Mutating a nanobody against an aryl-sulfate sulfotransferase

The target is an aryl-sulfate sulfotransferase from Methylocystis bryophila, possibly just one domain of it.

Target sequence: MEKNLDPGPPQKRSITIAGHKTSVSLEAAFWNVLRQLALDEGSSLAALVAKVDAGRGKANLSSALRVYALERTARAE

Starting nanobody, numbered sequentially along the chain: EVQLVESGGGLVQPGGSLRLSCAASGRTSSINAMAWFRQAPGQEREFVAGINLDANLILYADSVRGRFTNSRDNSKNTLYLQMNSLRAEDTAVYYCAAAVNVGIITMRRPEKFDYWGQGTLVTVSS

Folding the sequences together gives this model.
């Protein structure tokens, strides 16, 4: 579990947000976490990405998604 | 059908160590999470540590972080919990659990788990 720190290359996915196709590139670990977080919220991956996009303000979408994944996996509440 | 069998519980002094094992058998290919829960007398069952296999993440309760290590032997479908620096408040029955379809947050909830072992008693006492 703890040995390989290589994140691998970003993986590109095309996500439709409000009728527009948006390309998002994230490392596999972030996609894996985001899929599970979508499951936790009872939503699709696309819906979760759209939610983060709507709330990101001026931040880059890939960056917003990485932060979202980090904050949700760091729960100690 | 998944069967879980825990072992490794016992009596240990404060500061001691124990290693729990959970052997999984049956239709284990559908399992996306395995976890340890514990229940002390008069308490609710609480999450201790777990692995979400789809997210490839190991999670710990704050009360055990740094003292317990969760690991898995893929070749034997066995989940291990190495418990170091044990304290009296760690005394509980420890249960292994497995789930088919849980997320990272919901795997901390015992009601989301489909399969349970019989439990193994850990007693930390002088």

All structures and outcomes below were computed, and none was measured in an experiment.

Round 1 tried N101W/I104W in CDR3 of the starting nanobody, the initial template. That design had no reliable docked position, so neither Asn101 nor Ile104 had known contacts. Predicted binding was reduced. The variant did not dock convincingly either, which left no way to tell which tryptophan was responsible.

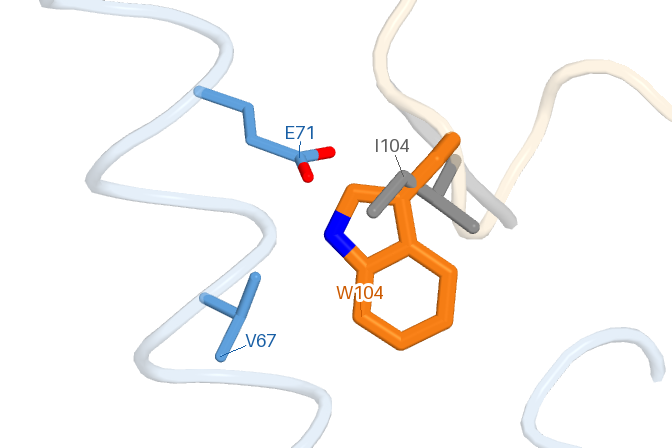
I104W near target Val67 and Glu71, with the old binder laid onto the new pose, the old side chain in gray, the new one in orange and target residues in blue. Each close-up shows one of several predicted models, with close polar atoms joined by dashes; only those that persist from model to model count as bonds in the text.

Round 2 made I105W, enlarging a CDR3 isoleucine that also had no assignable partner. The variant was predicted to bind more weakly. Its placement stayed uncertain, so contacts could not explain the loss.

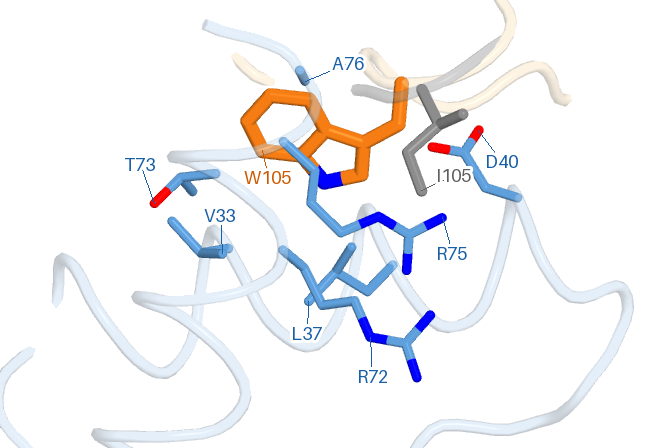
I105W with nearby target residues, including Leu37, Asp40, Arg72 and Arg75.

In round 3, I58T put a smaller, polar residue in CDR2, where the contacts of Ile58 were unknown. Predicted binding was essentially unchanged. No clear pose emerged, and the template stayed as it was.

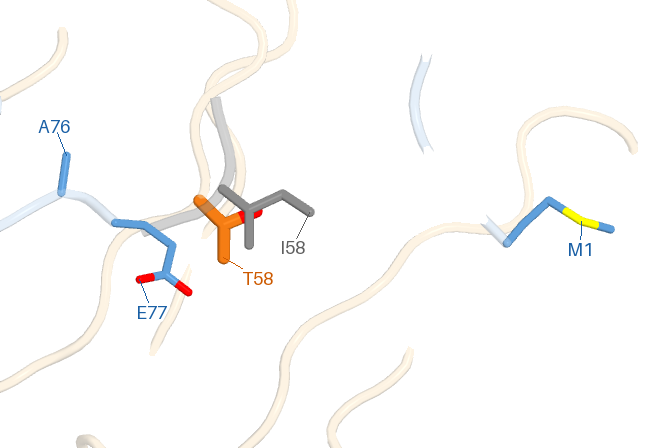
I58T with target Met1, Ala76 and Glu77.

Round 4 combined N52F/D54L, replacing two polar CDR2 residues, neither with established contacts, by hydrophobic ones. The pair was predicted to destabilize the complex. Losing hydrogen-bonding groups may have hurt, but there was no trustworthy pose to check this against.

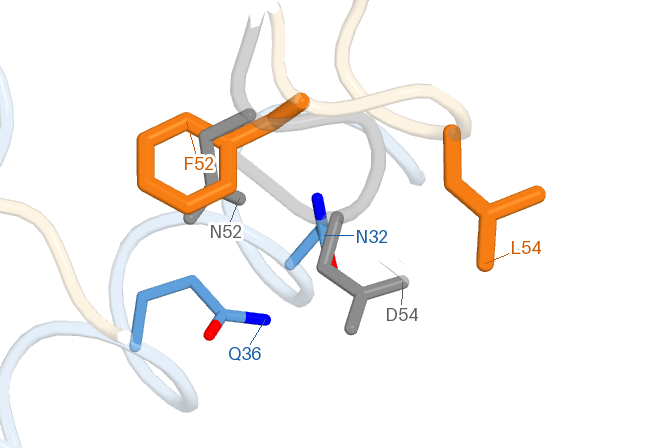
N52F/D54L near target Asn32 and Gln36, with the old binder laid onto the new pose.

Round 5 went from hydrophobic to polar with I104N, at a CDR3 position whose partners were still undefined. Predicted binding was reduced, and the docking remained unresolved. A loss of nonpolar surface was one possible cause.

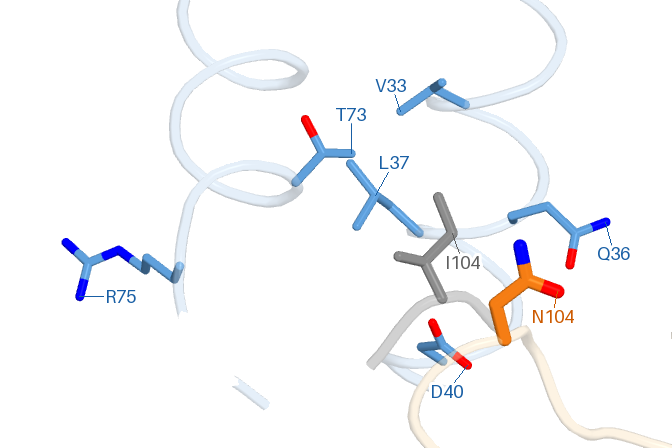
I104N with nearby target residues, including Val33, Gln36, Leu37 and Asp40.

Round 6 tested G103L, adding a side chain to a CDR3 glycine with no known contacts. This variant was predicted to bind more weakly and had no dependable pose. Glycine allows backbone angles that other residues resist, so the loop may have needed that freedom.

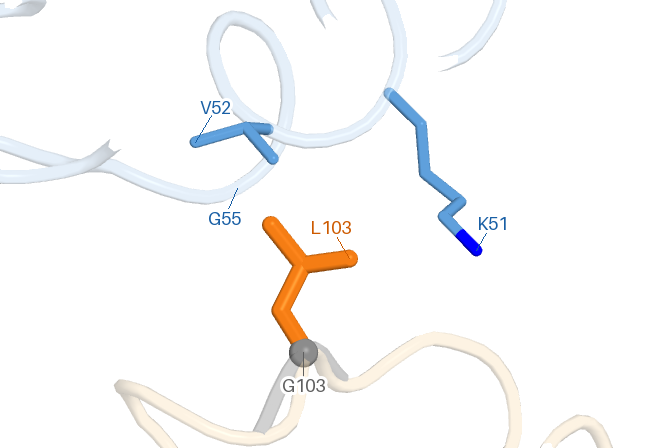
G103L near target Lys51, Val52 and Gly55, with the old binder laid onto the new pose.

Round 7 moved to CDR1 with N32F, where the binder's Asn32 had no identifiable partner. The mutation was predicted to destabilize the complex. With the phenylalanine variant also poorly placed, the reason stayed open.

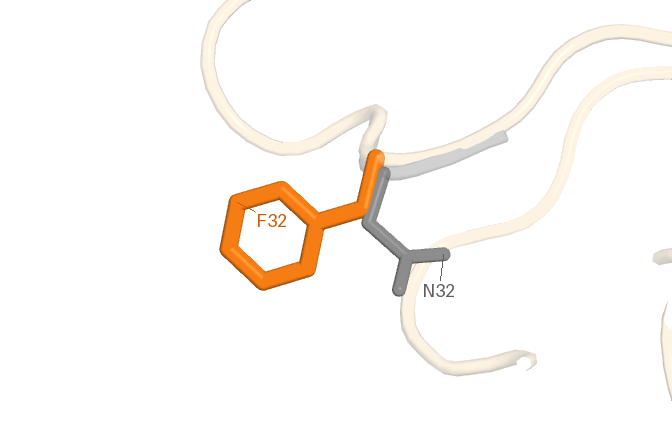
N32F with the old binder laid onto the new pose and no target residue close enough to draw.

Round 8 tried G103S, a much smaller addition to the same unplaced CDR3 glycine. Predicted binding was reduced, again without a reliable pose. Since both serine and leucine lost ground, backbone flexibility seemed a likelier explanation than bulk alone.

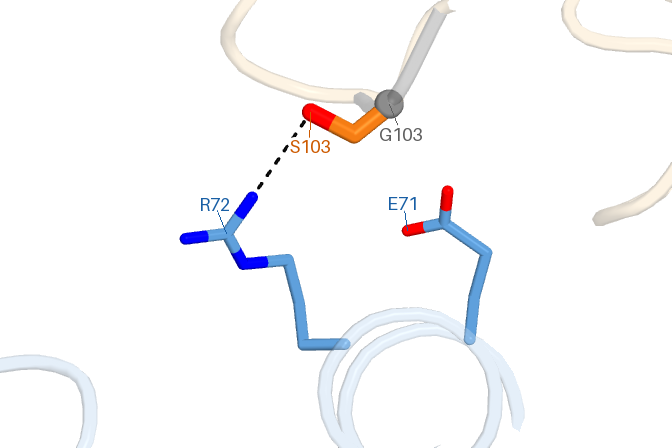
G103S with target Glu71 and Arg72.

Round 9 made D54N in CDR2, removing the charge of an aspartate with no defined contacts while keeping its shape. Predicted binding was improved, and this became the template. The nanobody now had a credible pose, with Asn54 resting against Gln36 on a target helix. A neutral amide is cheaper to shield from water than a carboxylate, which may explain the preference.

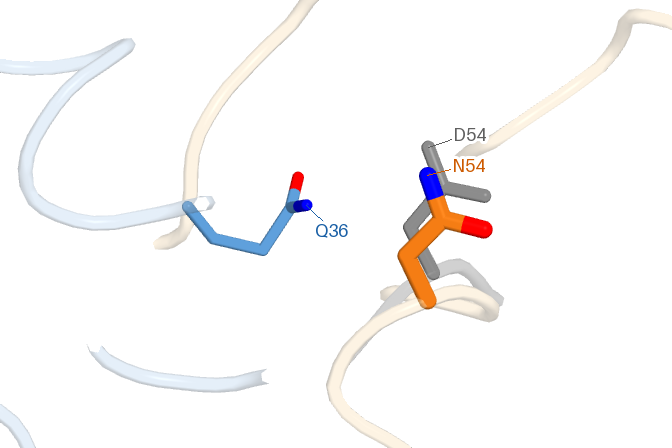
D54N with target Gln36.

Round 10 added N56E in CDR2 and F113M in CDR3, where neither old residue touched the target consistently. The variant was predicted to bind more tightly, and both mutations were carried forward. Glu56 made a backbone hydrogen bond to target Lys3, Met113 had no lasting contact, and Asn54 stopped packing against target Gln36. The new bond may have helped, but the two mutations were not separated, so neither could be credited.

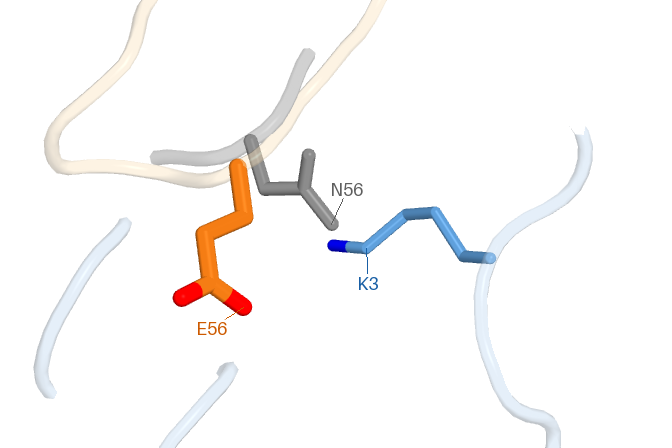
N56E with target Lys3.

Round 11 tried N54D/E56G in CDR2. In the template, Asn54 only grazed target Asn32 and Gln36, while Glu56 held the backbone bond to target Lys3. Predicted binding was reduced. Asp54 packed against Gln36, but Gly56 lost the Lys3 bond and merely brushed target Met1. In CDR3, Asn101 gained packing on target Leu39 and Ile105 lost it on target Leu37. The restored charge, the missing bond or a floppier loop could each have contributed.

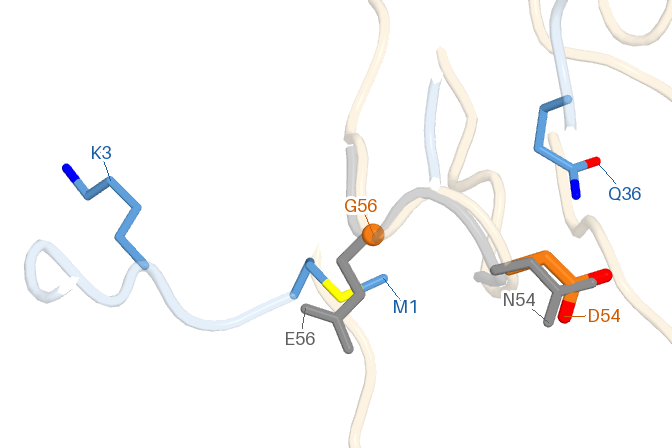
N54D/E56G with target Met1, Lys3 and Gln36.

Round 12 made A55V in CDR2, where the alanine's methyl group sat against target Val33 and Gln36. The variant was predicted to bind much more weakly. Val55 packed on target Asn32 and Val33 instead, and binder Ile51 reached target Met1, but the binder's own Asn32 lost its hydrogen bond to Gln36. The branched side chain probably crowded a snug spot and shifted its neighbors.

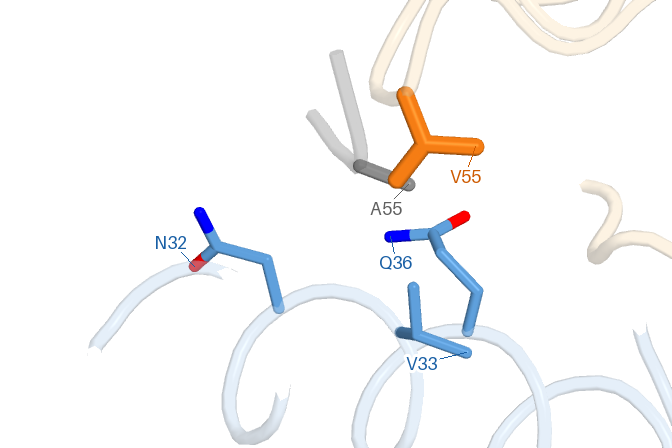
A55V with target Asn32, Val33 and Gln36.

Round 13 introduced two aromatics into CDR3 with N101F/R108Y. Asn101 had only skimmed target Leu39, whereas Arg108 hydrogen-bonded to the backbone of target Ala76 and packed against Ala76 and Glu77. The pair was predicted to destabilize the complex severely, and the pose was no longer reliable. Removing a long, positive hydrogen-bond donor beside the target's acidic C-terminus was a plausible cause, though the phenylalanine could also have been at fault.

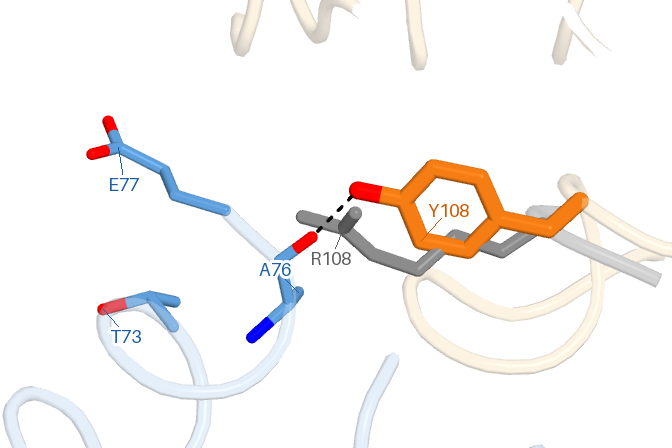
R108Y with target Thr73, Ala76 and Glu77.

Round 14 applied I105W to the template carrying D54N/N56E/F113M. Here Ile105 packed against target Leu37 and Asp40 and made a backbone hydrogen bond to Asp40. Predicted binding was greatly improved, making this the new template. Trp105 kept that bond, packed against Asp40 and target Arg75, and hydrogen-bonded to the backbone of target Arg72. Its indole offers both a broad face and an NH donor, which likely let it bridge the two stretches of target.

CDR2 gained contacts too: Asn52 hydrogen-bonded to target Gln36, Asn54 packed against it, and Leu57 met target Thr73. CDR3 gave up the backbone bond from Gly103 to target Asp40, along with the packing of Ile104 on target Val33 and of Arg108 on target Ala76. The same mutation had lowered predicted binding in round 2, so tryptophan perhaps paid off only once the intervening mutations had settled the pose.

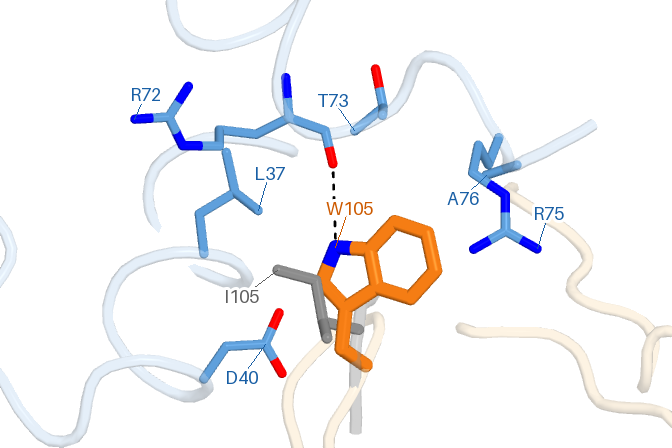
I105W with nearby target residues, including Leu37, Asp40, Arg72 and Arg75.

Round 15 tested A55L, with Ala55 of CDR2 still lying against target Val33 and Gln36. Predicted binding was reduced. Leu55 kept both partners and added target Asn32, while binder Asn54 gained a hydrogen bond to Gln36 and binder Asn52 lost its packing there. As with valine, extra bulk seemed to disturb the arrangement around Gln36, even though the side chain touched more of the target.

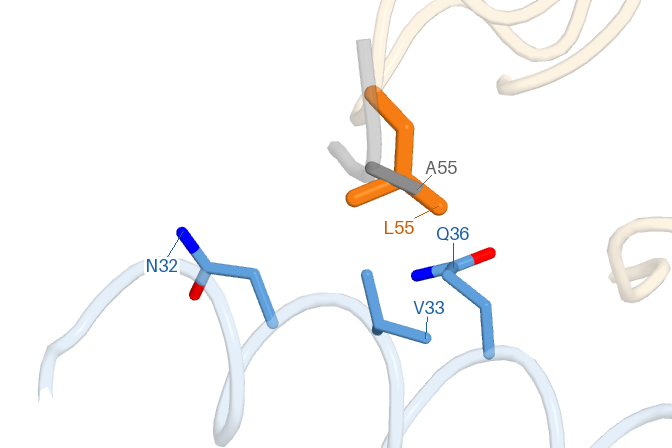
A55L with target Asn32, Val33 and Gln36.

Round 16 made L57D in CDR2, where the leucine packed against target Thr73 and Ala76. The variant was predicted to bind far more weakly and could no longer be placed with confidence. Aspartate presumably removed a hydrophobic contact while putting a negative charge near target Glu77.

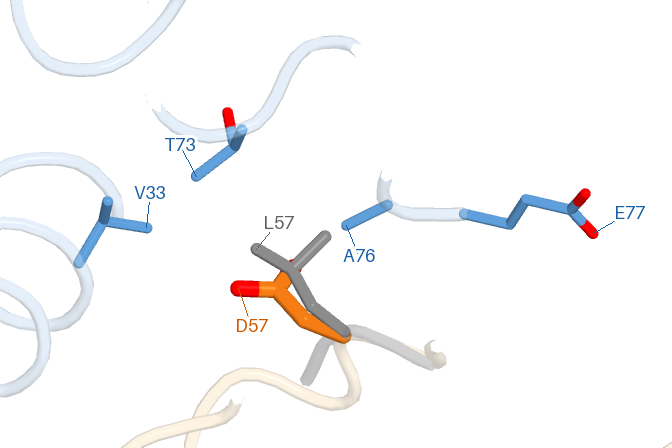
L57D with target Val33, Thr73, Ala76 and Glu77, with the variant laid onto the earlier design's pose.

The best design overall came from round 14 and carried D54N/N56E/I105W/F113M. Its predicted binding was greatly improved over the start, although confidence in the modelled interface was only moderate.

Final sequence: EVQLVESGGGLVQPGGSLRLSCAASGRTSSINAMAWFRQAPGQEREFVAGINLNAELILYADSVRGRFTNSRDNSKNTLYLQMNSLRAEDTAVYYCAAAVNVGIWTMRRPEKMDYWGQGTLVTVSS

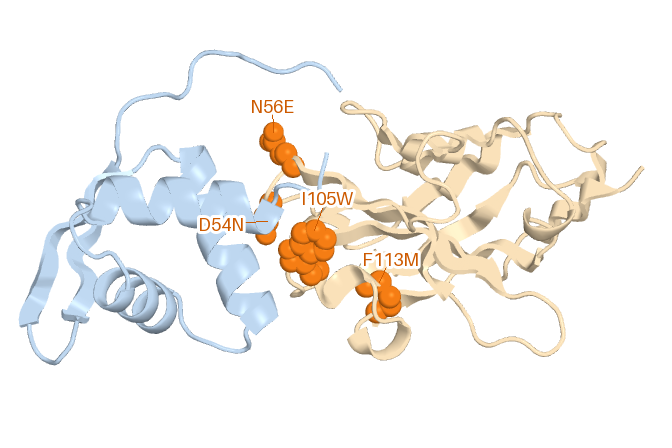
The whole final complex, with the target in pale blue, the binder in pale orange and side chains that differ from the start as orange spheres.

Taken together, the predictions favored a binder that gripped both the target helix bearing Gln36 and Asp40 and the C-terminal stretch from Arg72 to Glu77. Around target Gln36 they favored neutral amides at binder positions 32, 52 and 54, with a small alanine at 55. Target Asp40 took backbone hydrogen bonds from binder Ile104, Trp105 and Thr106, plus a further bond from the threonine. Ile104 also covered target Gln36 and Leu37, and Asn101 lay against target Leu39.

Along the C-terminal stretch, the predictions favored tryptophan at binder position 105, provided the earlier mutations were present, and a hydrophobic leucine at 57 against target Thr73 and Ala76. Binder Ile58 met target Glu77 backbone to backbone, with Leu59 on Ala76 and Tyr60 on Glu77. Framework Asp62 and Arg65 formed salt bridges with target Arg75 and Glu77 respectively, although Arg65 also sat near the like charge of Arg75 and neither position was mutated.

The predictions argued against extra bulk at binder position 55, aspartate at 54 or 57, and the N101F/R108Y pair. With less structural support, they also disfavored replacing Gly103 or Ile104, or swapping the polar residues around target Gln36 for large hydrophobic ones.